The target is Cx9C motif-containing protein 4, a mitochondrial protein from the fungus Microbotryum, or possibly one domain of it. The site combines helical surfaces with neighbouring loops, and the binder is an antibody Fv. Every structure and binding change described here comes from computation, not from measurement.

Target sequence: MAVSDNPPCQSEACAIQDCLMAKNYQETQCQDVIDRLYQCCEKMIKQNGTSTACPKPSVVDRKLREIKERK

Starting design: VH: EVQLVESGGGLVQPKGSLKLSCAASGFTFDDYSMNWVRQAPGKGLEWVARILSESFLYVTYYADSVKDRFTISRDDSQSMLYLQMNNLKTEDTAMYYCVRYLFDYWGQGTSVTVSS VL: DIQMTQSPASLSASVGETVTITCRASGNVKKYLAWFQQKQGKSPQLLVYNADNLADGVPSRFSGSGSGTQYSLKINSLQPEDFGSYYCQHLKLKPWTFGGGTKLEIK

Predicted structure:
């Protein structure tokens, strides 16, 4: 779904805003939703896409390594 | 020890521009959302802008009174917060405070006067 | 937007008295509410967060209470250093608005 969004990964970015509202802007309670965005952005980059919902590829790669190390 | 030090205030004419800076130390700046809050002389406090951490994609929020005129930004490598103020109006005259995340630490402020 | 109505706007009291300052929110802020003290010529300092938790270093004569739309800051046994301005702020939704302030003066 996510890489087919317009812009790509918009559903995951919207979920972050939804989580922030639901968690009263307590950012640490939304880490799982953030992780899903970075996973979507990786998929989008592998398909040679771009999106305003995603950071630069180098940032995406770094954050995905951090997510894996947290596991 | 958390410290927030604002700079860049001054006297500017209406429709002019000014850029405020805030140097942060004593905490891991990269992990925190940051705010600007202002206080007009003899008046109360008004939240101006917030920028989220890199983990939250540096998303920004603005008060309606400054939207499209002010831009909040940050440089995590230098632990700096910025406020670019364009098209300034006399009602923007205030002390501007750099404020951490849930308003737990405040700088000493930098004064902005917008006057002909 | 949630608006904060703070009362009273000003208050005169003597050292040793107990005072209460109130804030009413235009919508339920679910205890996401903070209180600040601002002494003359200084920046604000956090006193209370989440409606009833004292920030580090704040004397126990300060207490916050409330829920829903109604919140209070109580100062027991006023000291000379307590005079100044007090502000509430909700942290429920953007914009994170402040009350109009209460100036606490020596009687």
């Amino acid at each position: 779904m996510a890489v087919s969004d317009n812009p790509p990964c918009q559903s995951e970015a919207c979920a972050i805003q939804d989580c922030l509202m639901a968690k009263n802007y307590q950012e640490t309670q939304c880490q799982d939703v953030i992780d899903r965005l970075y996973q979507c952005c990786e998929k989008m980059i592998k398909q040679n896409g771009t999106s305003t919902a995603c950071p630069k590829p180098s940032v995406v790669d770094r954050k995905l390594r951090e997510i894996k190390e947290r596991k | 020890e958390v410290q927030l030090v604002e700079s860049g205030g001054g006297l500017v004419q209406p429709k002019g521009s000014l850029k405020l800076s805030c140097a942060a130390s004593g905490f891991t700046f990269d992990d925190y959302s940051m705010n600007w809050v202002r206080q007009a002389p003899g008046k109360g406090l008004e939240w101006v802008a917030r920028i989220l951490s890199e983990s939250f994609l540096y998303v920004t929020y603005y008060a309606d009174s400054v939207k499209d005129r002010f831009t909040i930004s940050r440089d995590d490598s230098q632990s700096m917060l910025y406020l670019q103020m364009n098209n300034l109006k006399t009602e923007d005259t205030a002390m501007y405070y750099c404020v951490r995340y849930l308003f737990d630490y405040w700088g000493q402020g930098t004064s902005v006067t917008v006057s002909s | 937007d949630i608006q904060m109505t703070q009362s009273p706007a000003s208050l005169s009291a003597s050292v040793g008295e107990t005072v209460t300052i109130t804030c009413r929110a235009s919508g339920n802020v679910k205890k996401y509410l903070a209180w600040f003290q601002q002494k003359q010529g200084k920046s604000p300092q956090l006193l209370v967060y989440n409606a009833d938790n004292l920030a580090d270093g704040v004397p126990s004569r300060f207490s916050g209470s409330g829920s829903g739309t109604q919140y209070s800051l109580k100062i027991n046994s006023l000291q000379p250093e307590d005079f100044g301005s007090y502000y509430c702020q909700h942290l429920k939704l953007k914009p994170w608005t402040f009350g109009g302030g209460t100036k606490l003066e020596i009687k």

Heavy-chain residues carry the prefix H:, light-chain residues L:, and target residues none; numbering runs sequentially along each chain. The site includes a polar loop from Asn24 to Gln29, a hydrophobic surface around Leu20, Ile34 and Tyr38, and a basic patch at Arg62 and Lys63. Each trial alters the baseline, the best design so far.

## Trial 1: H:S55D + H:F56V

In CDR-H2, H:Ser55 hydrogen-bonds to Lys63, while H:Phe56 lies against Leu20, Glu27, Cys30 and Ile34. The pair of changes is predicted to diminish binding, and no reliable pose emerges. Valine probably cannot fill the ring's space, although this trial cannot separate the two changes.

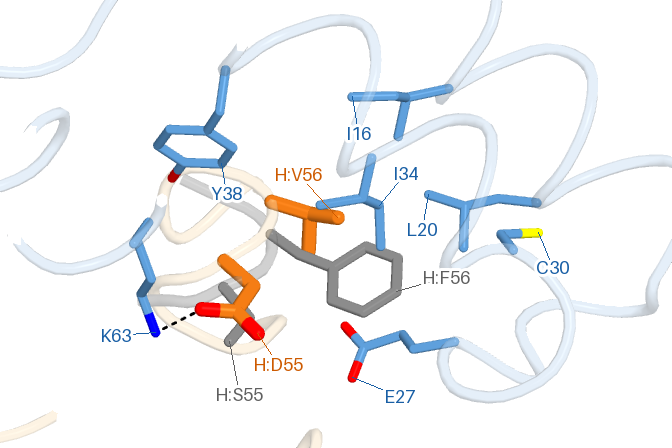
H:S55D + H:F56V near Leu20, Ile34 and Lys63, with old side chains gray, new ones orange and target residues blue. Here and below, any dashes link polar atoms that lie close in one sampled model; a bond that most other predictions lack is treated as absent in the text.

## Trial 2: H:S33N

H:Ser33, in CDR-H1, makes a hydrogen bond to Glu27. With asparagine, computed binding goes down and the pose becomes uncertain. Asparagine can also donate hydrogen bonds, but its longer side chain may not suit the spacing.

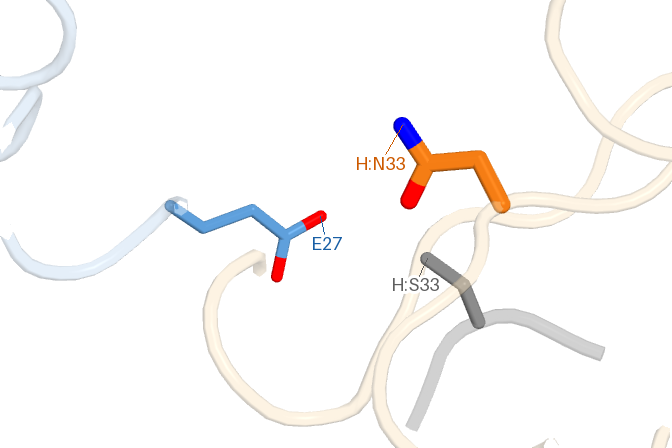
H:S33N beside Glu27.

## Trial 3: H:F56W + H:Y101L

H:Phe56 sits on the hydrophobic surface, and H:Tyr101 of CDR-H3 rests on Glu27 and hydrogen-bonds to its backbone. This variant ranks worse, with no dependable placement on the target. Tryptophan may be too bulky and leucine lacks the hydroxyl, so either could be responsible.

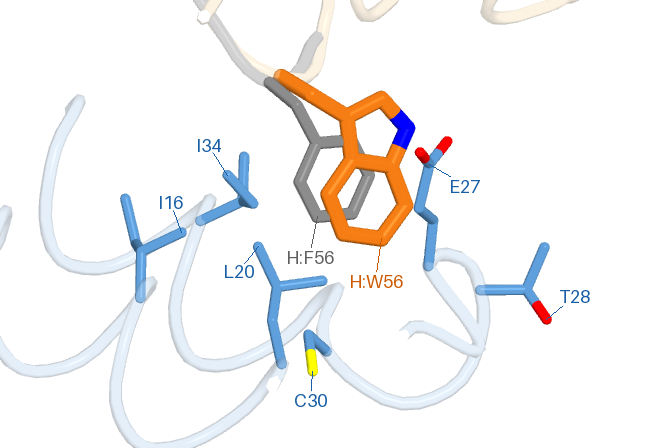
H:F56W laid onto the earlier design's pose, among Ile16, Leu20, Cys30 and Ile34.

## Trial 4: H:L57W

H:Leu57, in CDR-H2, nestles against Leu37, Tyr38 and Pro55. Tryptophan underperforms in silico. Its contacts cannot be trusted, but a large, rigid ring plausibly crowds a space that accommodates leucine.

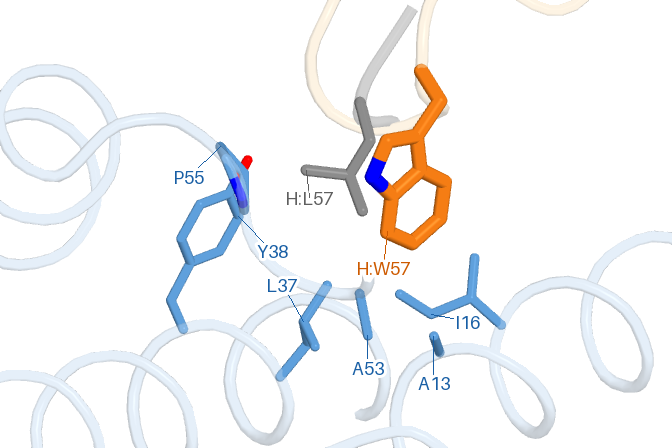
H:L57W near Leu37, Tyr38 and Pro55.

## Trial 5: H:L57E

The same leucine, with its largely nonpolar neighbours, now becomes glutamate. The result is a predicted loss and an unsettled pose. Burying a carboxylate without a partner is costly, so this position probably needs both moderate size and hydrophobicity.

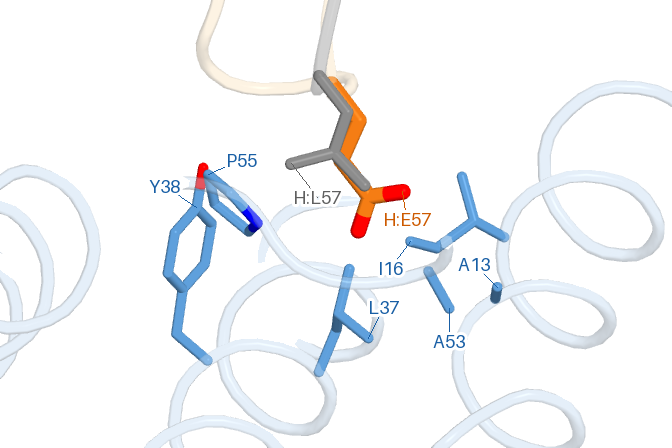
H:L57E laid onto the earlier design's pose, near Leu37, Tyr38 and Pro55.

## Trial 6: L:L91R

L:Leu91, in CDR-L3, only grazes Asn24. Arginine is predicted to boost binding, and L:L91R enters the baseline. The new residue is just as marginal a neighbour of Asn24, so the contacts do not explain the gain.

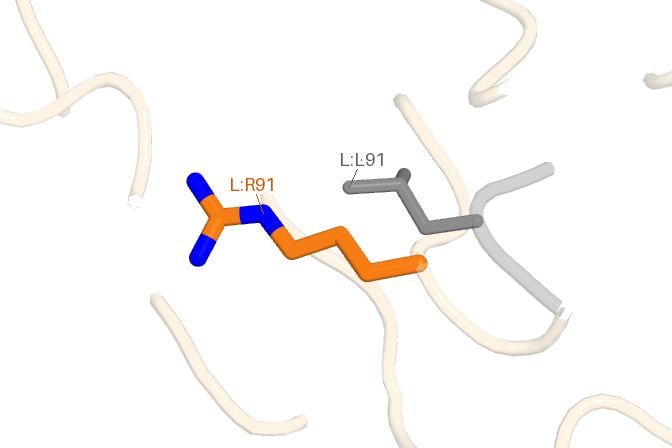
L:L91R, with no target residue close enough to be drawn.

## Trial 7: H:S55D

This time H:Ser55, the hydrogen-bond partner of Lys63, changes alone. Computed binding stays about level, and the baseline is kept. H:Asp55 forms a salt bridge with Lys63, but H:Glu54 loses its own bridge and packing there, along with its backbone hydrogen bond to Tyr38. The adjacent acids seem to compete for one lysine. This result also makes H:F56V the likelier cause of the loss in trial 1, though the baseline has since changed.

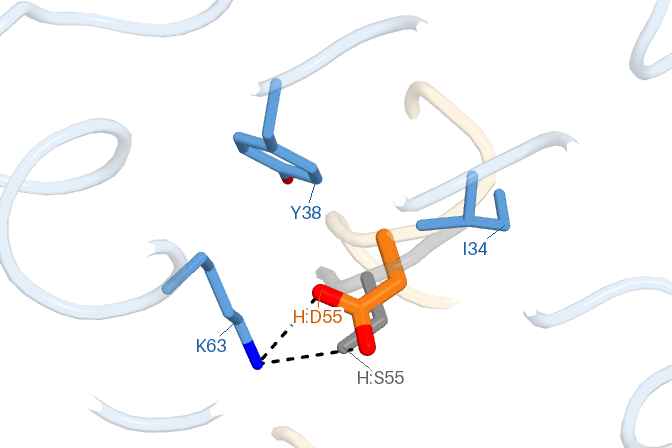
H:S55D with Ile34, Tyr38 and Lys63.

## Trial 8: H:D30E + L:K92Y

H:Asp30, in CDR-H1, has no consistent target contact, whereas L:Lys92 of CDR-L3 leans on Asn24. Together the changes rank worse and leave the pose in doubt. A stiff ring may fit beside Asn24 less well than flexible lysine, but neither change is isolated.

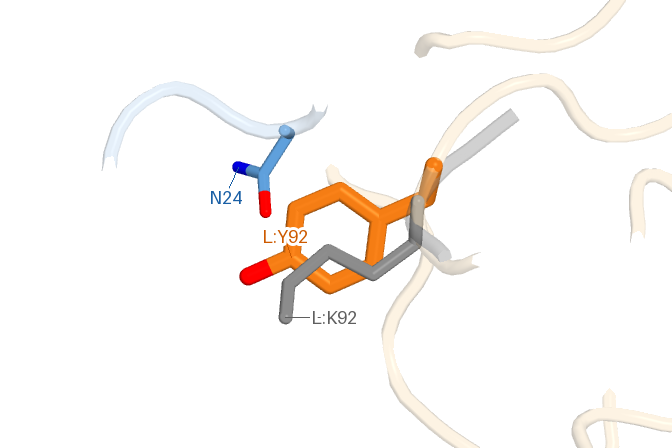
L:K92Y beside Asn24.

## Trial 9: H:R50L

H:Arg50, in CDR-H2, makes only glancing contact with Tyr25 and Glu27. Leucine brings a large predicted loss, with no credible pose. The arginine may offset the charge of Glu27 or support the surrounding loops, neither of which requires much direct contact.

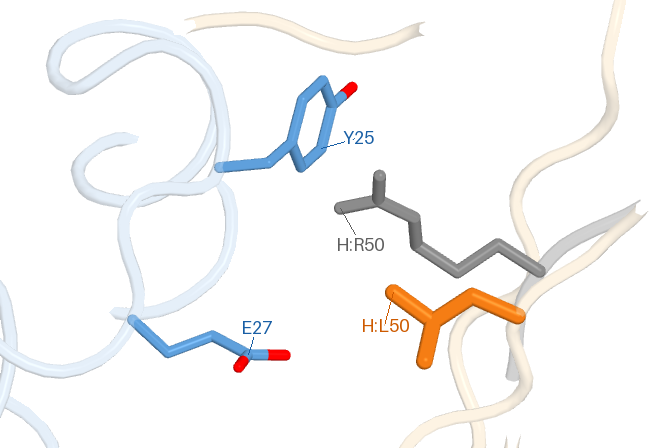
H:R50L near Tyr25 and Glu27.

## Trial 10: H:F56K

Lysine replaces the ring that spans Leu20, Glu27, Cys30 and Ile34. Computed binding goes down sharply, and the complex cannot be modelled with confidence. Although Glu27 is nearby, the surroundings are mostly nonpolar and probably want a well-fitted hydrophobic group more than a charge.

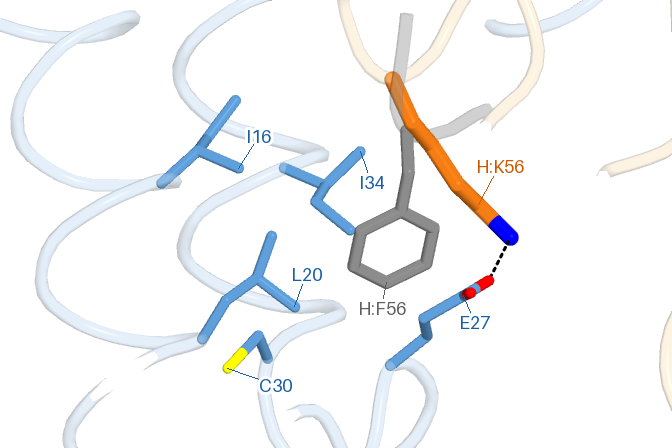
H:F56K among Leu20, Glu27, Cys30 and Ile34.

## Trial 11: H:Y101M

H:Tyr101 provides both packing on Glu27 and a hydrogen bond to its backbone. Methionine underperforms in silico and yields no firm pose. It keeps some bulk, but likely misses the flat ring and the hydroxyl.

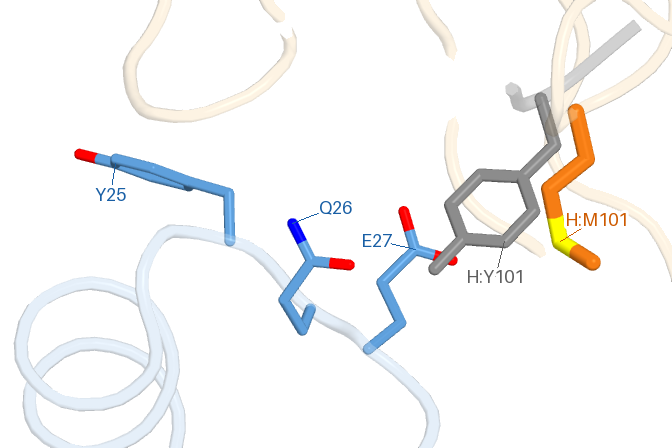
H:Y101M beside Tyr25, Gln26 and Glu27.

## Trial 12: H:Y101L

The same tyrosine on Glu27 now becomes leucine, with no accompanying change. The variant ranks worse, and its placement is uncertain. As with methionine, hydrophobicity alone seems insufficient against this polar loop. H:Y101L could thus account for the loss in trial 3, leaving the effect of H:F56W unresolved.

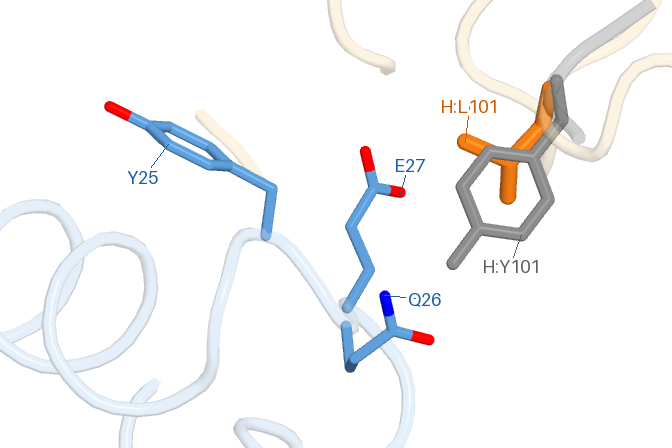
H:Y101L beside Tyr25, Gln26 and Glu27.

## Trial 13: H:S33G + H:Y101L

Both H:Ser33 and H:Tyr101 hydrogen-bond to Glu27. Replacing them is predicted to diminish binding greatly, and no trustworthy pose remains. The drop exceeds that of H:Y101L alone, suggesting that the serine makes its own contribution, perhaps by holding Glu27 from a second direction.

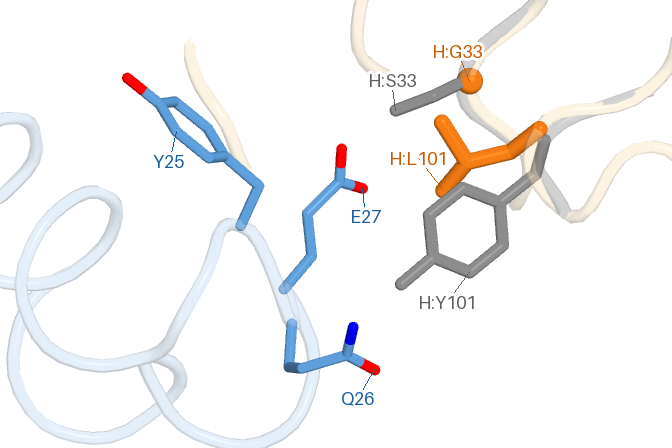
H:S33G + H:Y101L laid onto the earlier design's pose, near Tyr25, Gln26 and Glu27.

## Trial 14: H:D30E + H:E54V

H:Asp30 lacks a steady partner. H:Glu54, in CDR-H2, forms salt bridges with Arg62 and Lys63, lies against Val59 and makes a backbone hydrogen bond to Tyr38. The pair gives a predicted gain, and both changes join the baseline.

H:Val54 settles on Pro55, while H:Glu30 bridges to Arg62. H:Asp31 now pairs with Arg62 and Lys63, although it also approaches the like-charged Glu66. H:Ser55 lets go of Lys63, H:Leu57 leaves Pro55, and framework H:Tyr61 loses its hydrogen bond to Gln17. CDR-H1 apparently takes over the basic patch, freeing position H:54 for nonpolar packing, but neither change can be credited alone.

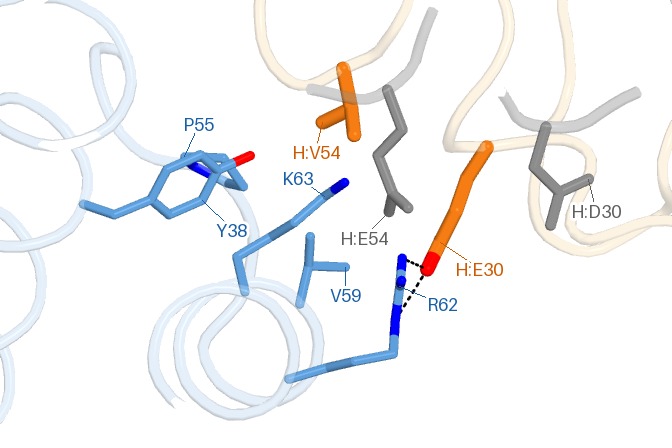
H:D30E + H:E54V with Tyr38, Pro55, Val59, Arg62 and Lys63.

## Trial 15: H:S55D

In the current baseline, H:Ser55 touches Ile34 and Tyr38 and hydrogen-bonds to the latter. Aspartate outperforms it in silico and is carried forward. H:Asp55 keeps the Ile34 contact and the hydrogen bond, and adds a salt bridge to Lys63. Packing also appears between H:Val54 and Val59, H:Leu57 and Pro55, and H:Tyr101 and Glu27, while L:Leu93 leaves Asn24.

The same change made little difference in trial 7. With H:Glu54 gone, the aspartate can probably claim Lys63 without displacing a neighbour, so a change is worth revisiting when its surroundings shift.

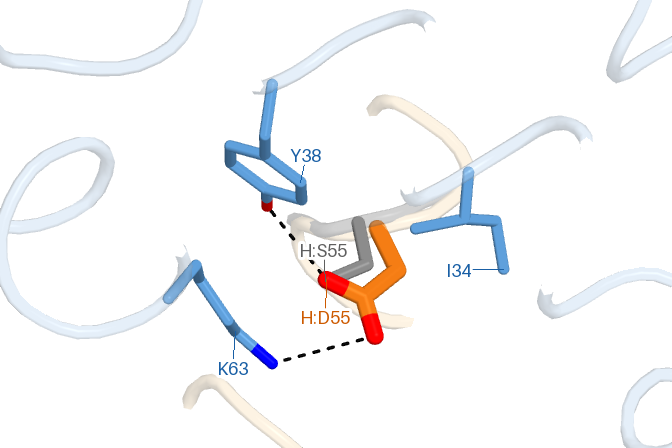
H:S55D with Ile34, Tyr38 and Lys63.

## Trial 16: H:L52R

H:Leu52, in CDR-H2, just brushes Leu20 and Glu27. With arginine, the design ranks far worse. H:Arg52 contacts both residues and forms a salt bridge with Glu27, but H:Leu57 loses Pro55, and H:Tyr61 and L:Lys94 both lose Tyr25. The long, charged side chain may disturb the surrounding fit by more than its new bridge repays.

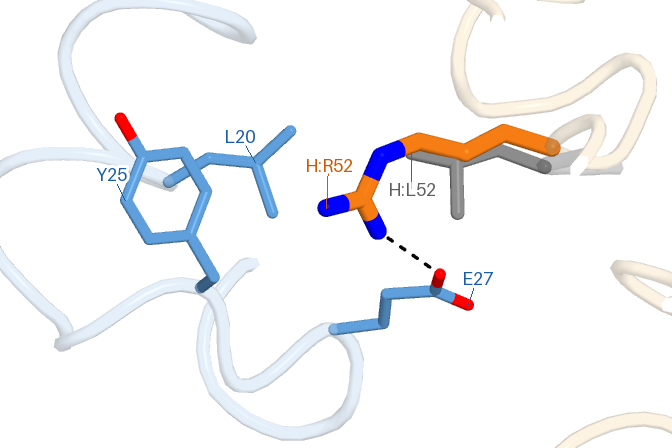
H:L52R near Leu20, Tyr25 and Glu27.

## Trial 17: L:W96K

L:Trp96, in CDR-L3, lay against Tyr25 at the start but now scarcely reaches it. Computed binding goes up with lysine, which enters the baseline. L:Lys96 also makes little contact with Tyr25; elsewhere, H:Leu52 gains packing on Glu27 and H:Tyr61 loses Tyr25. Any benefit seems indirect, and the contacts offer no clear cause.

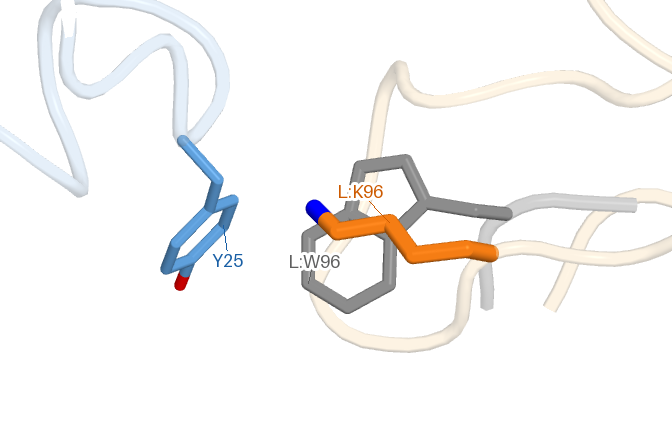
L:W96K near Tyr25.

## What the target wants

The best design carries H:D30E + H:E54V + H:S55D + L:L91R + L:W96K. It ranks far better than the start in predicted binding, and its interface is modelled with confidence.

Final design: VH: EVQLVESGGGLVQPKGSLKLSCAASGFTFEDYSMNWVRQAPGKGLEWVARILSVDFLYVTYYADSVKDRFTISRDDSQSMLYLQMNNLKTEDTAMYYCVRYLFDYWGQGTSVTVSS VL: DIQMTQSPASLSASVGETVTITCRASGNVKKYLAWFQQKQGKSPQLLVYNADNLADGVPSRFSGSGSGTQYSLKINSLQPEDFGSYYCQHRKLKPKTFGGGTKLEIK

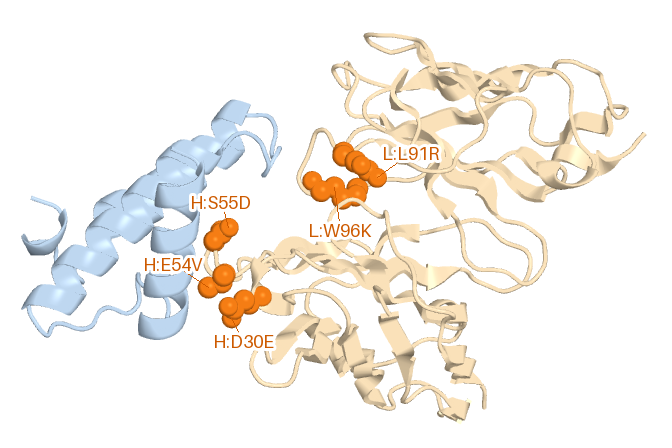
The whole final complex, with the target pale blue, the binder pale orange and side chains that differ from the start as orange spheres.

The predictions favor surrounding Glu27 with a small hydrogen-bond donor at H:33, tyrosine at H:101, leucine at H:52 and arginine at H:50, which forms a salt bridge with it in the final model. On the hydrophobic surface they favor phenylalanine at H:56, with modest aliphatic side chains at H:54 and H:57 flanking Pro55. Arg62 and Lys63 are best met by acids spread across H:30, H:31 and H:55. In the light chain, L:Tyr32, L:Lys92 and L:Lys94 line the polar loop, and basic residues are favored at L:91 and L:96. The reasons for that preference are unclear, though L:Arg91 ends with a backbone hydrogen bond to Gln26.

The predictions argue against charge at H:56 or H:57, extra bulk at H:33 or H:57, arginine at H:52, and nonpolar replacements for H:Arg50 or H:Tyr101. They show no benefit from adjacent acids at H:54 and H:55. On this target, a new salt bridge appears to help only when it does not cost the contacts around it.